The starting design was a nanobody (VHH) directed at an Arm DNA-binding domain-containing protein from Enterobacteriaceae.

Target sequence: MKLFRFSKVKIAELPTPEHGQVEYGDTEVNGLRVRVGSSGVKSFCISRKRNGKFIRATLGRFPDLSVDNARAIAMVLLGEVATTGINPNIAKRTNNKAM

Starting design: DVQLVESGGGLVQPGGSLRLSCAASGFTSSLRIMGWFRQAPGKEREFIGAIVVSINIPYYAISERGRFTISRDNSKNTLYLQMNSLRPEDTAVYYCAATSSPFVTGREPGDYDYWGQGTLVTVSS

Structure prediction before any mutation:
């Protein structure tokens, strides 16, 4: 599986496979992926083994679900904390209702 | 123990809008995910979407796009489902659900510890 640092521009430029689907992994959040189907639909998903259990779910469609929000959801659902290079300010941005 | 009470269901015309509410009470401080499901007659309970409580960010079933919006009011412990451009196939009992369980995605009914009684939405001309 190819890995890159997710961004709106890079994901928008991903090639549409002729058949089936292709998954790419985020270098910032381990277990966060983007899946590109042959229809051109791009979806964020999570995939990770934890305590012998396989966690896999689709989070939402790109670009409706942003990279930042997909990362924030993935970090919470996978139980991952800021040891993967993710800036802890994600929680501050996502809680901006206090602003 | 957590209690969930849905409200806002009723009869609405096609093309109309409706906002469902889910009031959470009891021991709500440990909740991680709150979600909305629906069940049409003769069908299995279908995931609509959920919200990650700690970051207040929603996510949705892949099949739902642009018509439904989930939000949560922290000050009232209330989850909302805004439904727009309603169609007869949206007729169902709508359920609020919540869990404090770790390591679940919130997309399956079995992920949830607490359920409301449901509120009926009927979309009919």

Every structure and binding outcome here was predicted by computation, and none was measured. Residues are numbered sequentially along each chain, not by an antibody scheme, and all substitutions are in the binder.

The binder lay across a helix and a strand of the target. On the helix, CDR2 residues V52, I55, I57 and Y59 covered a largely hydrophobic patch formed by target N69, A72, I73 and V76. From CDR1, I33 rested against target L77, and R32 hydrogen-bonded to the backbone of target V76.

On the strand, CDR3 residues T105 and R107 met target A57, with R107 also reaching target T58, while binder F103 leaned on target R50. Framework I62 touched target T58 and R61, and framework R65 sat near the like charge of that same arginine.

## Round 1: P58I

With P58I engineered into CDR2, the target was predicted to find the binder a much looser partner. The proline had only grazed target L65 and I73, yet the isoleucine variant could not be placed reliably. Proline restricts the backbone, so it may have held its neighbours, binder I57 and Y59, in position against the helix.

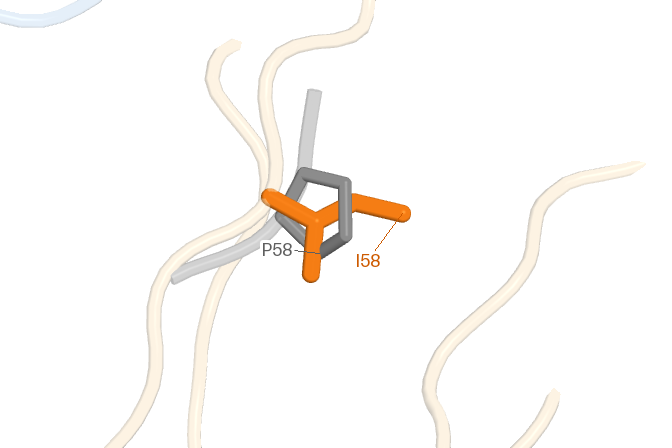
P58I laid onto the earlier pose, with the old side chain gray and the new one orange; target residues, blue in the close-ups, are too distant to appear here. Here and below, any dashes link polar atoms that lie close in one sampled model; a bond that most other predictions lack is treated as absent in the text.

## Round 2: R107N

Against the running best, R107N likely won on binding by a wide margin, and it was carried forward. The arginine had lain along target A57 and T58 and hydrogen-bonded to the T58 backbone. Asparagine kept that bond with a shorter, neutral side chain. Shedding a flexible positive residue may have suited a strand that carries target R56 and R61.

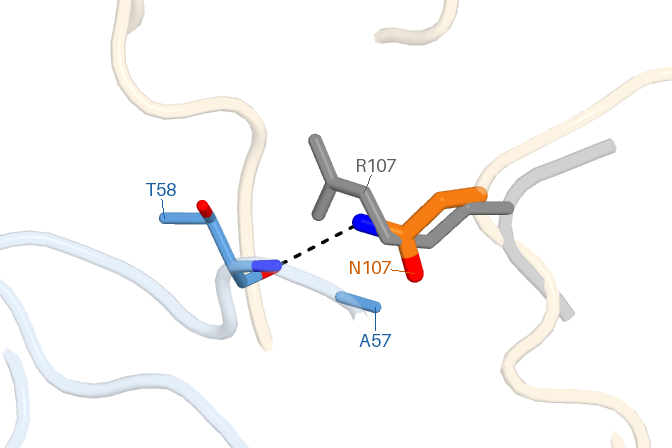
R107N beside target A57 and T58.

## Round 3: I55M

The I55M variant was predicted to bind the target far worse and was dropped. Binder I55 had nestled among target A72, I73 and V76, and with methionine no dependable binding arrangement emerged. Both side chains are hydrophobic, which suggested that this patch needed the shape and stiffness of branched isoleucine as well.

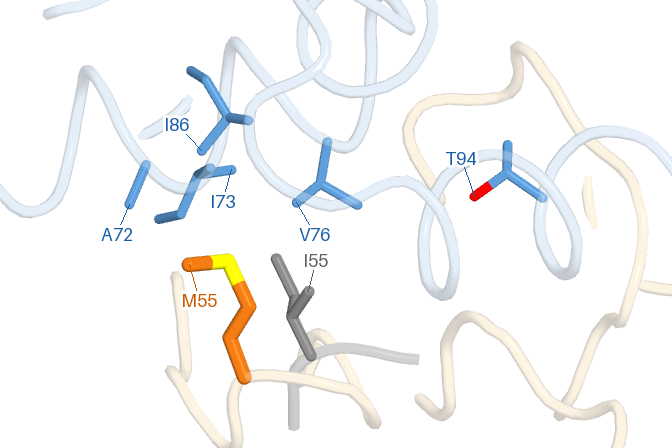
I55M with target A72, I73, V76, I86 and T94.

## Round 4: I33F

The binder with I33F was expected to bind much less avidly than the running best. Phenylalanine met target L77 as isoleucine had, but the binder moved, and its F103 lost contact with target R50. The larger ring in CDR1 may have fitted only by displacing other parts of the interface.

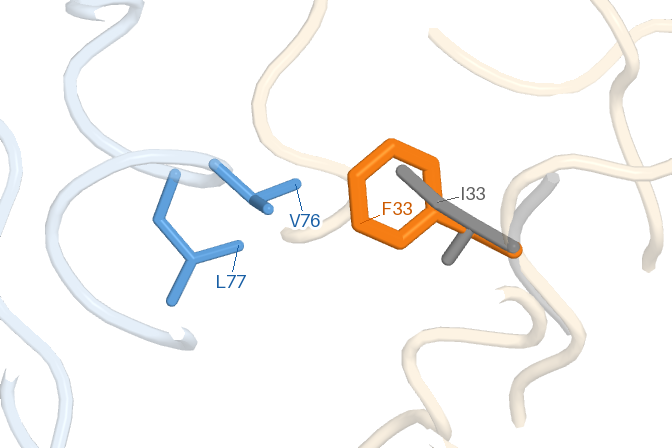
I33F near target V76 and L77, with the old binder laid onto the new pose.

## Round 5: I55Y

Introducing I55Y gave the target a far looser partner in the prediction. The isoleucine's fit against target A72, I73 and V76 gave way to an uncertain placement of the whole binder. A long aromatic side chain with a polar tip was probably a poor match for this small nonpolar patch.

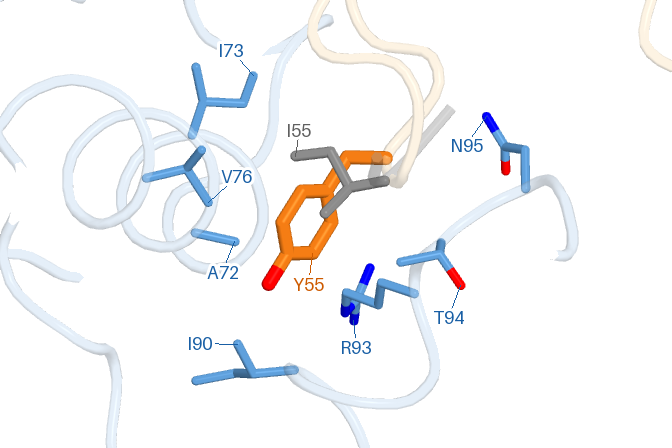
I55Y with target residues including A72, I73, V76 and I90.

## Round 6: Y59P

Y59P likely lost heavily on binding to the running best. The tyrosine had bridged target L59 on the strand and I73 on the helix, and the proline variant had no trustworthy pose. Proline removes both the aromatic surface and a backbone hydrogen-bond donor, and either loss could have mattered.

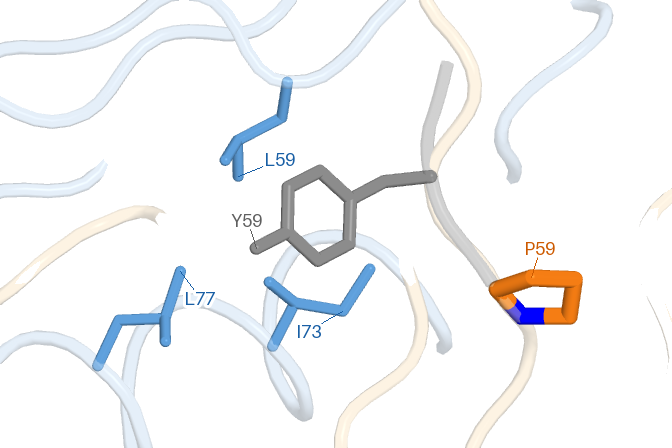
Y59P laid onto the earlier pose, with target L59, I73 and L77.

## Round 7: F103Y

As for F103Y, the variant was computed to bind about the same, and it was not kept. Tyrosine preserved the contact with target R50, reached target N51 and I55, and hydrogen-bonded to N51 as the binder shifted. The added contacts brought no evident benefit, perhaps because a hydroxyl gives up bonds to water in making one to protein.

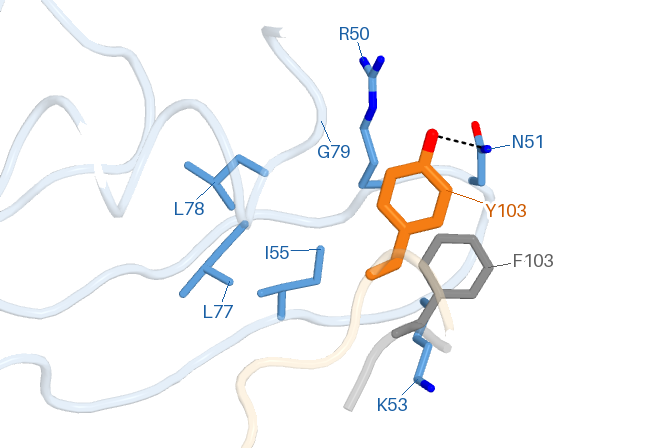
F103Y among target residues including R50, N51 and I55.

## Round 8: R32G

With R32G, the binder was modelled as binding far less avidly than the running best. In that design, binder R32 had formed a salt bridge with target E80, whereas glycine made no lasting contact. Losing the charge pair was the simplest explanation, although glycine may also have loosened CDR1.

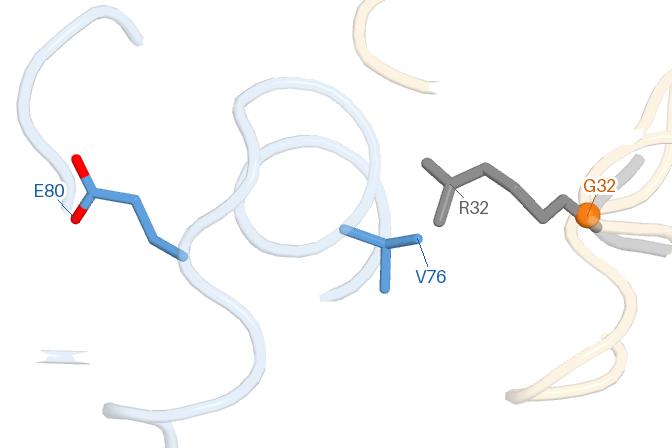
R32G beside target V76 and E80.

## Round 9: F103W

Building in F103W left the target with an essentially unchanged partner by prediction, so phenylalanine stayed. Tryptophan still lay against target R50 and extended to target L78 and G79. All three aromatic residues fared alike here, suggesting a position with room to spare and little reward for filling it.

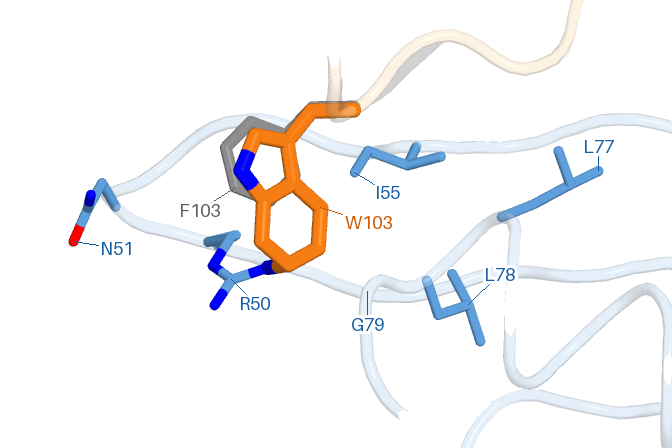
F103W among target residues including R50, L78 and G79.

## Round 10: I55V

Set against the running best, I55V likely lost on binding. Valine is only one carbon smaller than isoleucine, but it failed to maintain the contacts with target A72, I73 and V76. A hydrogen bond between the backbones of binder Y60 and target L59 also disappeared. Branching alone was apparently insufficient without isoleucine's reach.

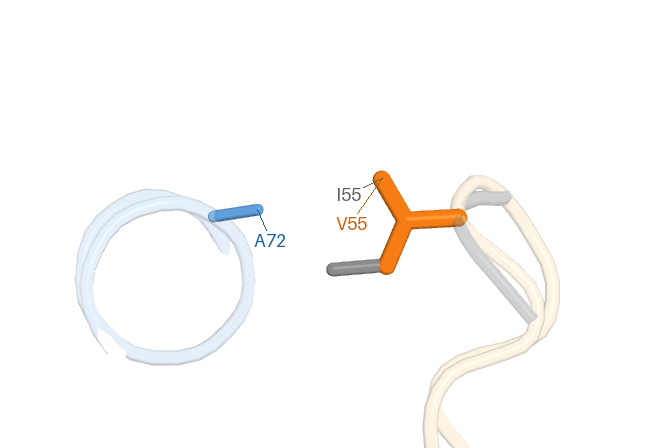
I55V near target A72, with the old binder laid onto the new pose.

## Round 11: V104S

The V104S variant was predicted to bind the target better and became the running best, with R107N retained. Valine and serine each only brushed target L77. The contacts changed elsewhere, as framework I62 picked up target S43 and G60. A smaller, polar residue in CDR3 may have let the binder settle more closely, though that link was indirect.

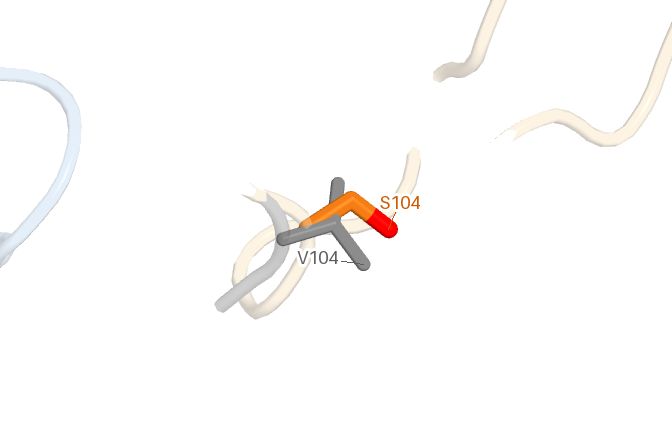
V104S, with no target residue near enough to be drawn.

## Round 12: N107Q

The binder carrying N107Q was expected to bind less avidly than the running best. Glutamine kept both the contact with target A57 and the hydrogen bond to the target T58 backbone. Binder R32 gained target L77, but binder V52 lost target I73, and binder I62 lost target S43 and G60. Making the same bond with a longer side chain may have nudged those surfaces apart.

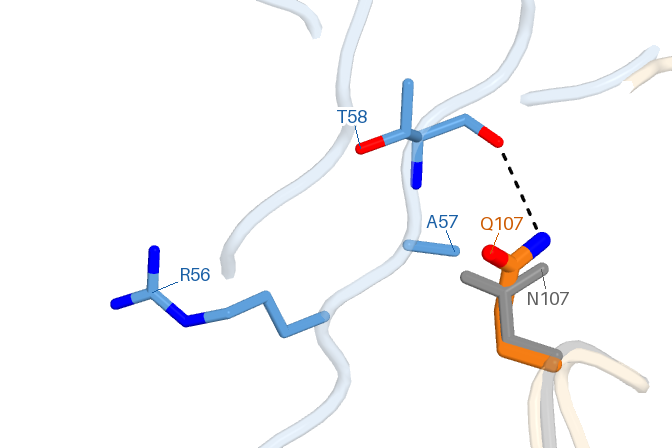
N107Q with target R56, A57 and T58, the old binder laid onto the new pose.

## Round 13: T105G

Once T105G was engineered in, the target was predicted to find the binder a tighter partner, and the substitution was carried forward. Threonine had pressed against target A57. With glycine the binder repositioned, and this part of CDR3 skimmed target I55, R56, A57 and L77. Removing the side chain may have relieved crowding or allowed a backbone shape that threonine disfavors.

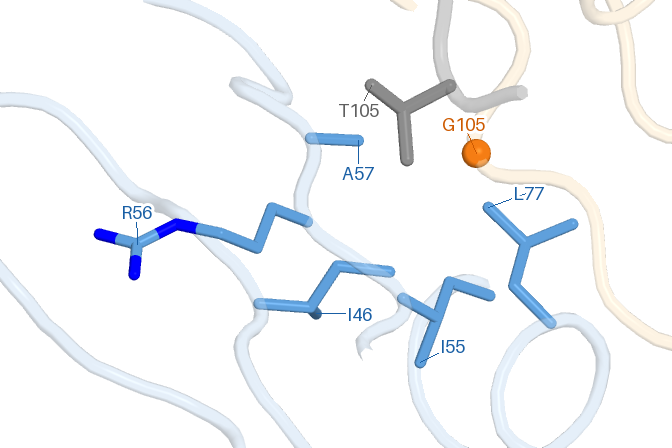
T105G with target I46, I55, R56, A57 and L77.

## Round 14: S100R

S100R likely tied with the running best on binding and was not adopted. Neither serine nor arginine engaged the target consistently, although the pose moved. This CDR3 position seemed able to accept a large charged residue without putting it to use.

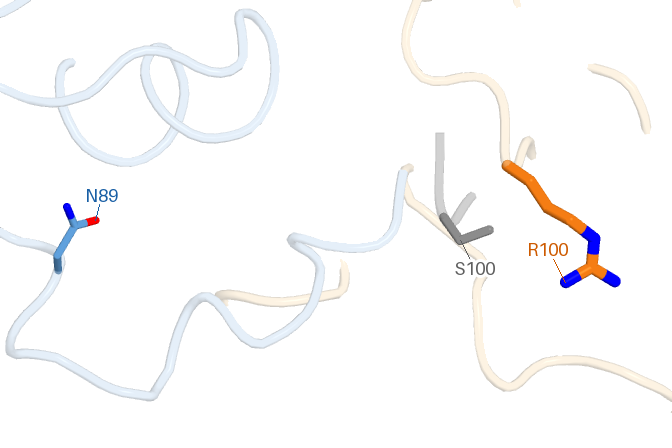
S100R with target N89.

## Round 15: I55W

For the I55W variant, the computed verdict was much worse binding. Replacing the isoleucine that fitted against target A72, I73 and V76 left no credible pose. Tryptophan was probably too bulky, consistent with a site that had favored isoleucine over longer, larger and shorter alternatives.

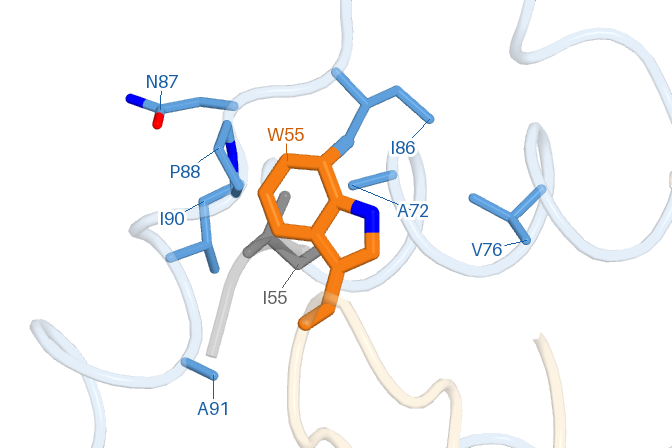
I55W among target residues including A72, V76, I86 and I90.

## Round 16: Y112F

The binder with Y112F was predicted to bind far less avidly than the running best. Neither ring held a persistent contact with the target, but the binder shifted and its N107 gained contact with target T58. Those contacts did not explain the loss. The tyrosine hydroxyl may have supported the fold of CDR3 from within.

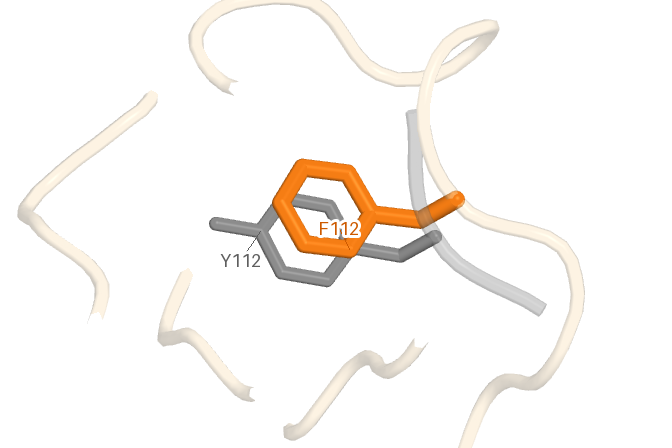
Y112F, with no target residue close enough to show.

## Round 17: S104D

Putting S104D into the binder made it a much looser partner for the target, as modelled. Serine had lightly touched target I55 and L77, while aspartate, in a shifted pose, only grazed target K53. Binder N107 also gained contact with target T58. Any attraction to the lysine was apparently too little to offset bringing a charge toward a nonpolar surface.

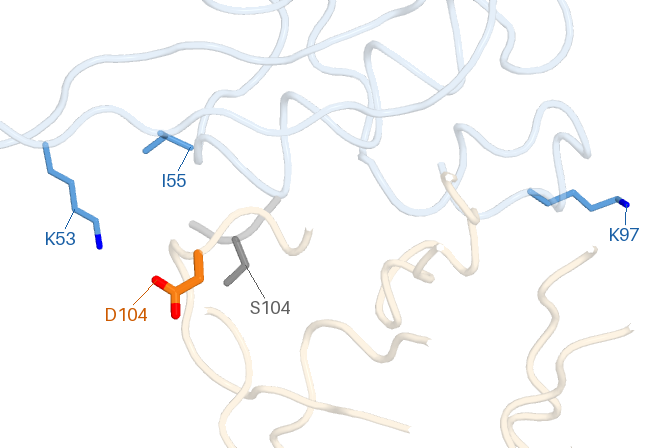
S104D with target K53, I55 and K97.

## Round 18: Y59V

Compared with the running best, Y59V likely lost on binding by a large margin. The tyrosine by then spanned target L59, I73 and L77, and the valine variant found no reliable placement. Since valine and proline both fared poorly, the missing ring was a more plausible common cause than proline's backbone alone.

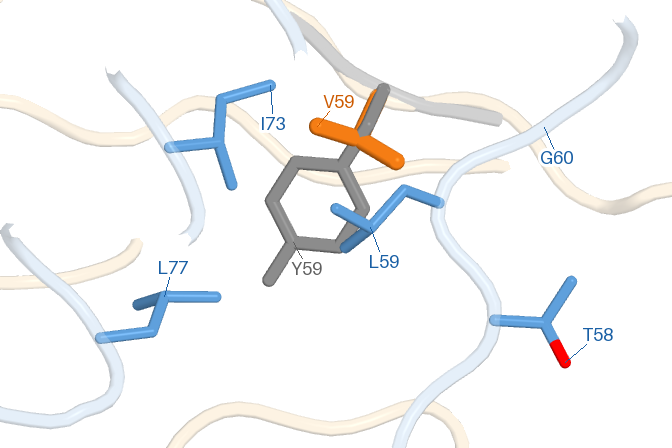
Y59V laid onto the earlier pose, with target T58, L59, G60, I73 and L77.

## Round 19: D111Q

The prediction for D111Q was that it bound the target far worse, and it was set aside. Aspartate had made no sustained target contact, and glutamine only brushed target I55 and R56. As the pose changed, binder R32 reached target T83 and binder F103 reached target R48 and K49, but binder I55 lost target V76. The aspartate may have shaped CDR3 or complemented the basic target from a distance.

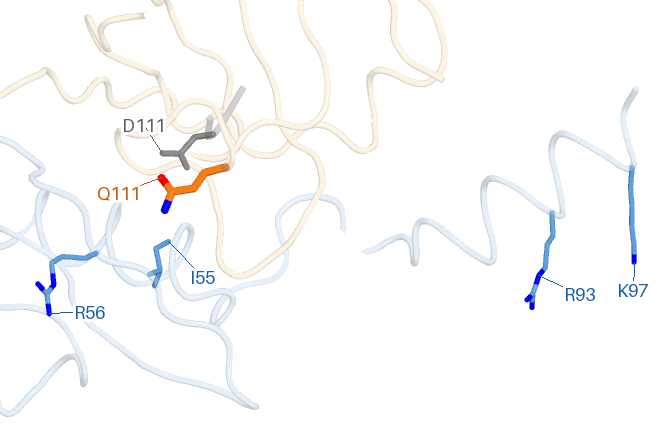
D111Q with target I55, R56, R93 and K97.

## The resulting design

The best design overall combined R107N, V104S and T105G, all in CDR3. It was predicted to bind far better than the start, with a confidently modelled interface.

Final design: DVQLVESGGGLVQPGGSLRLSCAASGFTSSLRIMGWFRQAPGKEREFIGAIVVSINIPYYAISERGRFTISRDNSKNTLYLQMNSLRPEDTAVYYCAATSSPFSGGNEPGDYDYWGQGTLVTVSS

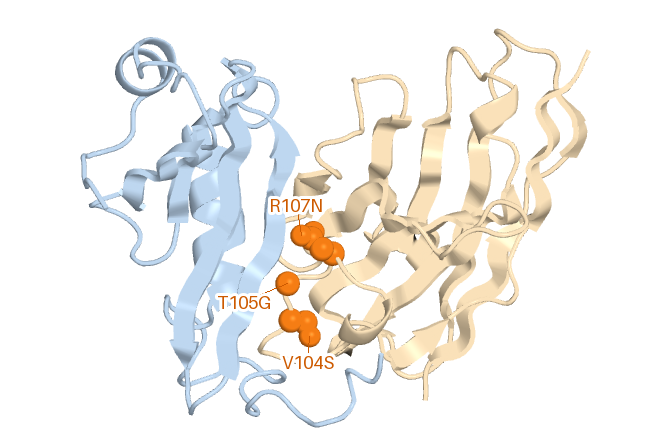
The final complex, with the target pale blue, the binder pale orange and the side chains that differ from the start as orange spheres.

## What the target wants

The predictions favored a closely fitted hydrophobic surface over target A72, I73, V76 and L77. On the binder, that meant isoleucine at 55, the tyrosine ring at 59 and isoleucine over phenylalanine at 33, supported by proline at 58 and arginine at 32. Binder V52, I57 and I62 also contributed contacts, but alternatives went untested.

Along the strand at target A57 and T58, the predictions favored compact, neutral CDR3 residues. Asparagine at binder position 107 made the backbone hydrogen bond, with glycine at 105 and serine at 104 nearby. Binder position 103 accepted each aromatic residue tried, and 100 tolerated arginine.

The changes to avoid, by these predictions, were resizing or reshaping binder I55, removing the ring at 59, lengthening 107 and placing aspartate at 104. Binder P58, D111 and Y112 were also best left alone, even though they made little or no contact with the target.